Client: How does a binder cover a greasy patch that has charges along its rim? That is the problem posed by this site on the PNPLA domain of Patatin-like protein 2 from Oryza sativa subsp. indica.

The target sequence is: LSIDGGGVRGIIPATILAFLEKELQKLDGPDARIADYFDVVAGTSTGGLLTAMLTAPNENNRPLFAADELAKFYIEHSPSIFPQKNWVLSKIAGTLRMVSGPKYDGKYLHSLLREKLGDTRLDKALTNVVIPTFDIANLQPTIFSKFELKYKPLKNALLSDISISTSAAPTFFPAHYFETKDDNGQTREFNLVDGGVAANNPTLCAM

The starting minibinder, 79 residues long, is: SHHREEEAKEDEEVAALFDKLGGGDDSEMHSLLWLLVFVARRVLNNPDASEAEKEKMRQGVELFAESYGVSAELIFAAA

The predicted pose of the binder on its target:
Amino acid sequence: LSIDGGGVRGIIPATILAFLEKELQKLDGPDARIADYFDVVAGTSTGGLLTAMLTAPNENNRPLFAADELAKFYIEHSPSIFPQKNWVLSKIAGTLRMVSGPKYDGKYLHSLLREKLGDTRLDKALTNVVIPTFDIANLQPTIFSKFELKYKPLKNALLSDISISTSAAPTFFPAHYFETKDDNGQTREFNLVDGGVAANNPTLCAM
Amino acid sequence: SHHREEEAKEDEEVAALFDKLGGGDDSEMHSLLWLLVFVARRVLNNPDASEAEKEKMRQGVELFAESYGVSAELIFAAA
Repeated sequence: LSIDGGGVRGIIPATILAFLEKELQKLDGPDARIADYFDVVAGTSTGGLLTAMLTAPNENNRPLFAADELAKFYIEHSPSIFPQKNWVLSKIAGTLRMVSGPKYDGKYLHSLLREKLGDTRLDKALTNVVIPTFDIANLQPTIFSKFELKYKPLKNALLSDISISTSAAPTFFPAHYFETKDDNGQTREFNLVDGGVAANNPTLCAM
Repeated sequence: SHHREEEAKEDEEVAALFDKLGGGDDSEMHSLLWLLVFVARRVLNNPDASEAEKEKMRQGVELFAESYGVSAELIFAAA
């Protein structure tokens, strides 16, 4: 399952998944969840947020959220998640983006994602995941993937930090800083923005 | 830009449908279309499903088609 980012498009896949999960529950039982039907879930930006939330475990190693809850989450928090996706503001921002647009400090979204995802780390995701980000300090992509953690344990970040990072669009949110620590006390610093910055700024990727 | 799940015969049919719908590297639509077709086949071809359940599924296909700007008729043909 791959979920693209970019504003209000995140509501569309969440709504489709909510419908499909309800139909799967009629076919396969009330405990059926989207993550049960995929080996890998991938996404960037707001699609990376949805990826993390679809695969986040509860204490019984089952999906923490139903897809319907995620669709409601996106709708309720839409101004904080999709700052450029207010339908009227997008048209105005399309004309005025070069001069001024909505500015968000990201604190509300950070607090909300930490509340919803808790202290769960990438290694506990219920499927393999692939969530791209971009490191603005090192000017290179940083991809969060469960299967590489055996070789790169310092990438075992909080799902909340990954979600904040992949959805940190540079014109609307500041870069997200956090650190990880391995069992040997070694640390890694991350200075991450939205993984879509590579597609929007190919010069940065070529560095 | 896109991940594909483990392939089955149905994945090949969905990939061909994706190409007919003017696809490209939009892995989101391809992934959702695979799941949609998987679910639609099980509902629409189930003799025990009520007509109301089948109609709800058809409406879901039509909504998907409208949301992604694709042909519902091609999706029904694959189902």

Consultant: Every structure and outcome here is predicted, and none rests on a binding measurement. Each variant is compared with the baseline, the best design so far. Residues belong to the binder unless I assign them to the target.

Client: In your view, is S1N a gain or a loss for binding?

Consultant: A wash, by prediction, so the baseline stays. Neither serine nor asparagine at this loop position makes steady contact with the target.

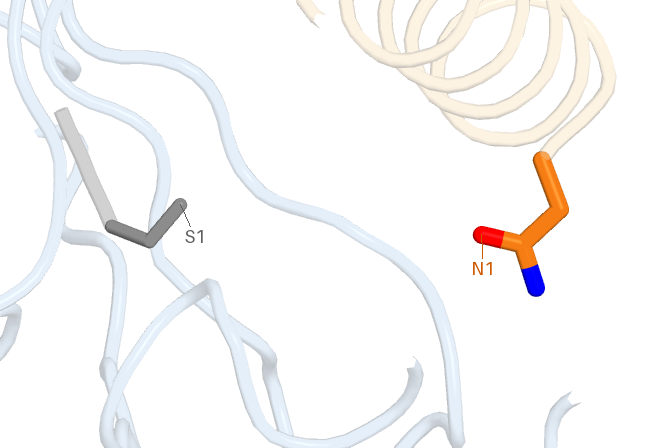
S1N, with the old binder laid onto the new pose, shows the old side chain in gray and the new in orange; target residues, blue in close-ups, are too distant to draw. Dashes in these pictures mark polar contacts in a single prediction; the text follows the consensus of the predictions, so the two can differ.

Client: With F38K, does the binder become less sticky toward the target?

Consultant: No, it is predicted to become far stickier, and this is the new baseline. The helix 2 phenylalanine rests against target Y37, whereas lysine finds no lasting partner. The contacts do not explain the gain, though a flexible, polar side chain may suit this edge better than a bulky ring.

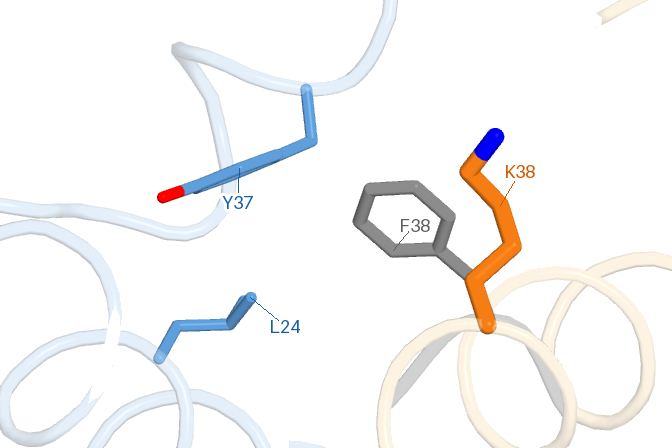
F38K is shown with target L24 and Y37.

Client: L35I: keep or toss?

Consultant: Toss; modelled binding worsens greatly. Leucine in helix 2 nestles among target L20, L24, Y37 and F38, while isoleucine reaches only target F38. The two are equal in size, but isoleucine branches nearer the backbone, which probably spoils the fit.

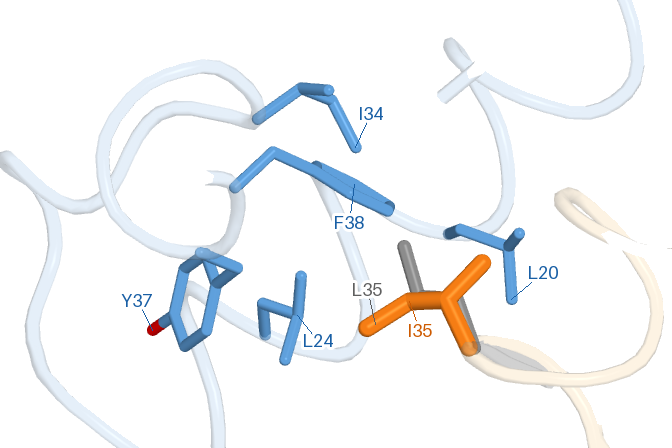
L35I is shown with target L20, L24, I34, Y37 and F38.

Client: Does L63F show enhanced affinity over the baseline?

Consultant: No, predicted affinity is comparable, and the baseline stands. Leucine in helix 3 only grazes target T15, while phenylalanine lies against target T15 and I16. The added contact brings no evident benefit.

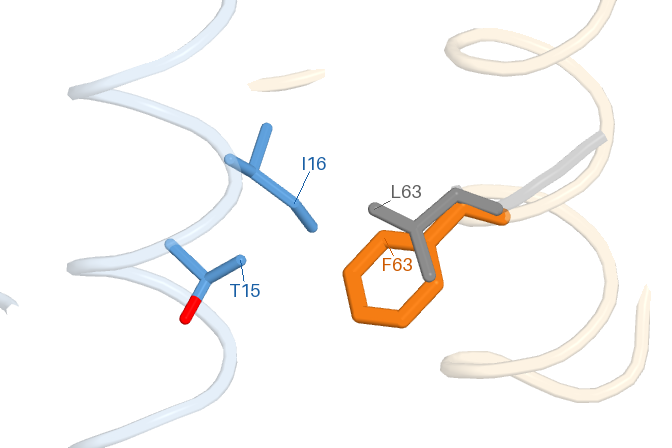
L63F is shown with target T15 and I16.

Client: Does E28L/W34G/K56Q weaken the interaction?

Consultant: Yes, the computed interaction weakens, so the variant is dropped. In helix 2, L28 still meets target I3 but loses glutamate's contact with target P13 and its hydrogen bond to the target D4 backbone. Glycine removes W34's packing against target F38, and S31 loses its hold on target L1 and S2. In helix 3, Q56 replaces a like-charge pairing with target K26 by a hydrogen bond. The losses seem to dominate, but no single substitution can be blamed.

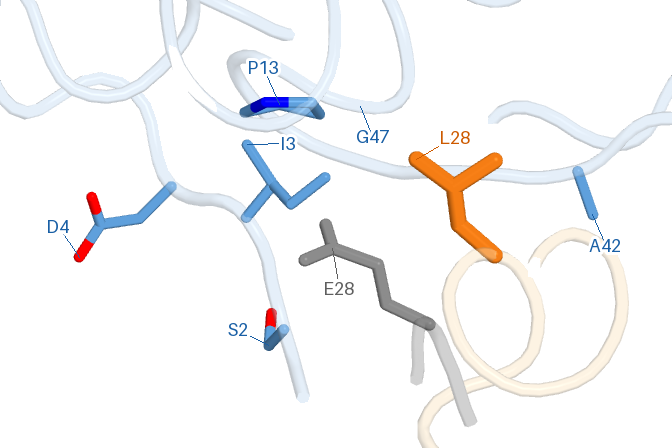
E28L is shown with target S2, I3, D4 and P13.

Client: How does W34R/A52E/S67A compare with the baseline?

Consultant: It is expected to underperform, and is set aside. Arginine gives up tryptophan's contact with target F38. In helix 3, position 52 stays clear of the target, and A67 brushes target I12 and I16 where serine brushes only the former. Losing the aromatic packing is the likeliest cause, although it is not isolated.

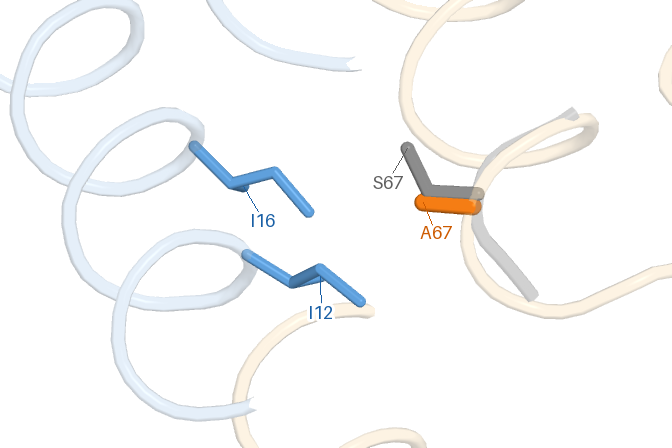
S67A is shown with target I12 and I16.

Client: Is K56N/L63F/E66D a gain or a loss?

Consultant: A slight predicted gain, and all three substitutions join the baseline. K56 sits near the like charge of target K26, whereas neutral asparagine hydrogen-bonds to target E23. F63 again covers target T15 and I16, and position 66 has no steady contact either way. Since L63F alone changes little, K56N is a plausible contributor, but the gain belongs to the set.

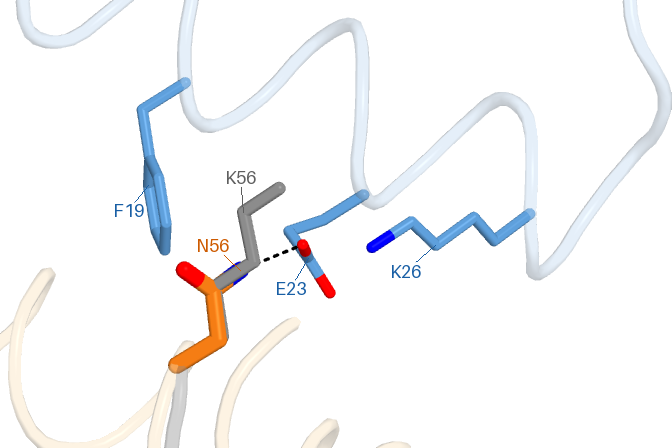
K56N is shown with target F19, E23 and K26.

Client: Does V43I make the binder less sticky?

Consultant: No, it is modelled as about equally sticky, so valine stays. Isoleucine in helix 2 keeps the contact with target L27 and adds target E23, while L36 loses touch with target L20. These changes may offset each other.

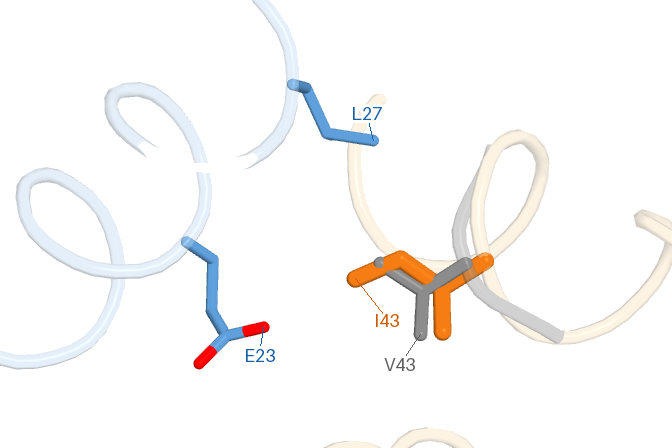
V43I is shown with target E23 and L27.

Client: E28H/G60L/Y68V: keep or toss?

Consultant: Toss; predicted binding is far worse, and the binder cannot be placed reliably enough to read new contacts. In the baseline, E28 hydrogen-bonds to the target D4 backbone and forms a salt bridge with target R9. In helix 3, G60 skims target F19, and Y68 leans on target I12 and I16. Leucine might crowd the interface and valine might leave a gap, but the effects cannot be separated.

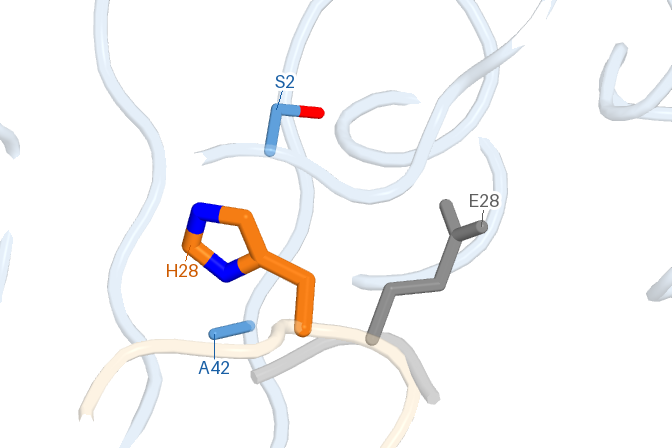
E28H is shown with target S2 and A42, with the old binder laid onto the new pose.

Client: Does S31L/N56F/M57R enhance affinity?

Consultant: No, expected affinity is sharply diminished, and the baseline holds. No trustworthy bound arrangement emerges. In the baseline, S31 in helix 2 touches target L1 and hydrogen-bonds to the target S2 backbone, N56 bonds to target E23, and M57 in helix 3 rests on target F19. Making two polar side chains greasy and a greasy one charged plausibly mismatches these partners.

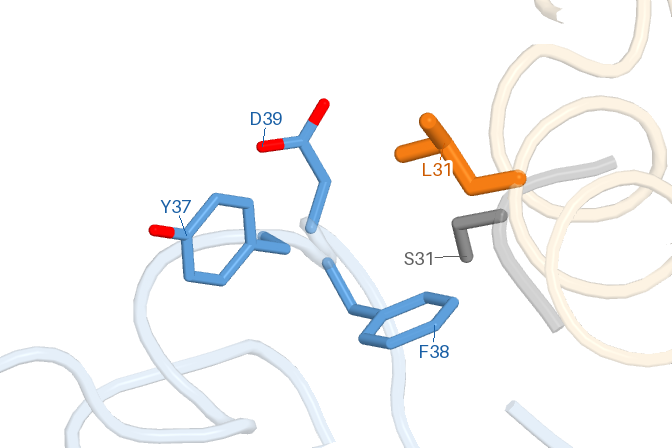
S31L is shown with target Y37, F38 and D39, with the old binder laid onto the new pose.

Client: Does E28M weaken the interaction?

Consultant: Yes, it is predicted to, so glutamate stays. Methionine touches target G47 in place of target S2, I3 and P13, and forms neither the bond to the target D4 backbone nor the salt bridge with target R9. S31 also loses its backbone hydrogen bond. Glutamate's polar links apparently outweigh the cost of lying near acidic target D4.

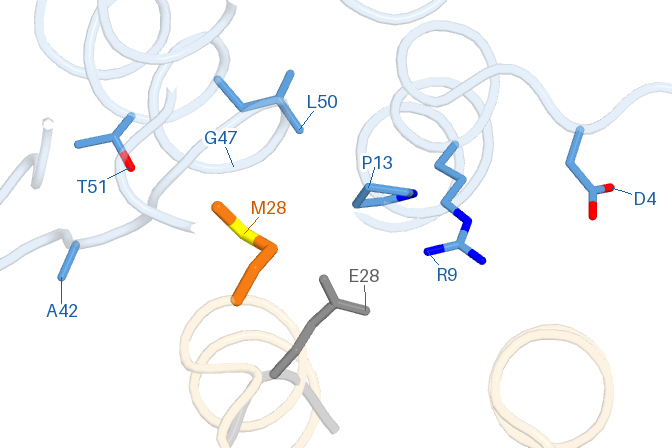
E28M is shown with target D4, R9, P13 and G47.

Client: How does S27H/V43I/E53D fare against the baseline?

Consultant: It probably matches it in computed binding, and is not carried forward. Position 27 in helix 2 hardly reaches target S2 with either side chain, and I43 again adds target E23. In helix 3, D53 forms a salt bridge with target K26 that glutamate lacks, and D66 gains one with target K91. Such pairs may earn little because water competes for the charges.

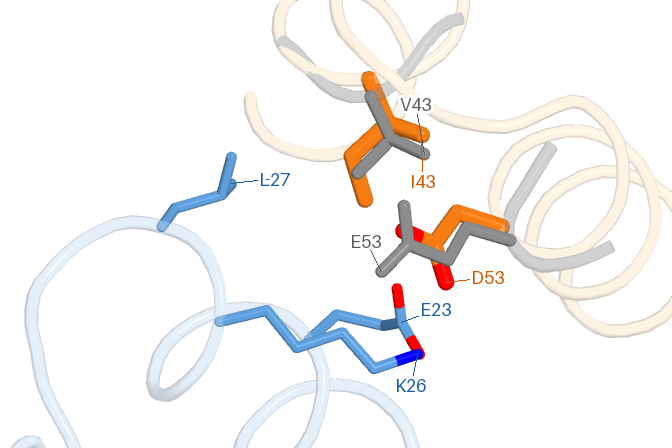
V43I and E53D are shown with target E23, K26 and L27.

Client: Is E28H alone a gain or a loss?

Consultant: A predicted loss, leaving the baseline unchanged. Histidine contacts target I3 and hydrogen-bonds to target D4 without the charge repulsion, but loses the salt bridge with target R9 and the packing against target S2 and P13. A hydrogen bond alone seems unable to replace glutamate's combination of shape and charge.

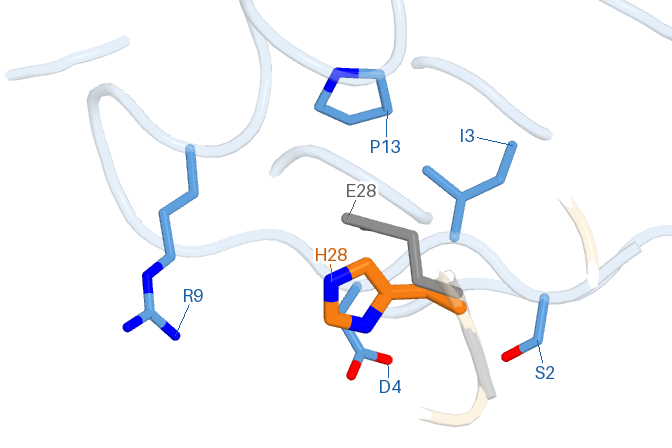
E28H is shown with target S2, I3, D4, R9 and P13.

Client: With D26N/S27H/V61I, does the binder become less sticky?

Consultant: No, it is modelled as slightly stickier, and becomes the baseline. Loop residue D26 lies near the like charge of target D4, while asparagine is uncharged and only brushes it. Position 27 still grazes target S2, and position 61 in helix 3 has no steady target contact before or after. Eased repulsion is a reasonable inference, though no variant isolates it.

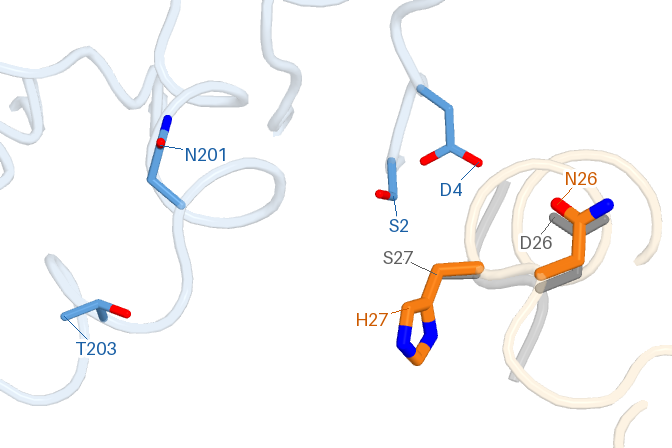
D26N and S27H are shown with target S2, D4, N201 and T203.

Client: Which design comes out best overall?

Consultant: The one carrying D26N/S27H/F38K/K56N/V61I/L63F/E66D. It is predicted to bind far better than the start, with a confidently modelled interface, and F38K is its only large step.

Its sequence is: SHHREEEAKEDEEVAALFDKLGGGDNHEMHSLLWLLVKVARRVLNNPDASEAEKENMRQGIEFFADSYGVSAELIFAAA

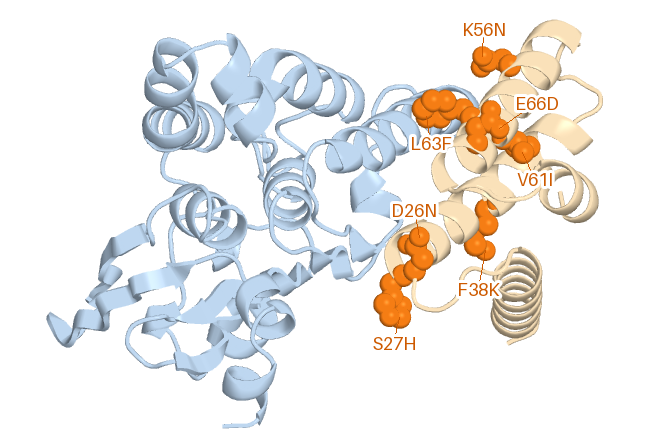
The whole final complex shows the target in pale blue and the binder in pale orange, with side chains that differ from the start as orange spheres.

Client: So what does this target want from a binder?

Consultant: The predictions favor a well-fitted hydrophobic core. In helix 2, that means leucine rather than isoleucine at 35, with L32, L36, V39 and V43 along the target's nonpolar face and W34 against target F38. From helix 3, M57 covers target F19, while F63, F64 and Y68 gather around target I16.

At the rim, they favor glutamate at 28 and serine at 31 for hydrogen bonds to the target backbone, and R42 pairs with target D28. Lysine is strongly preferred to phenylalanine at 38. More tentatively, neutral asparagines suit 26 and 56, where the starting residues face like charges. The changes to avoid are replacing E28, reshaping L35 and, judging only from combined substitutions, removing the aromatics at 34 and 68 or putting greasy side chains on the hydrogen-bonding positions.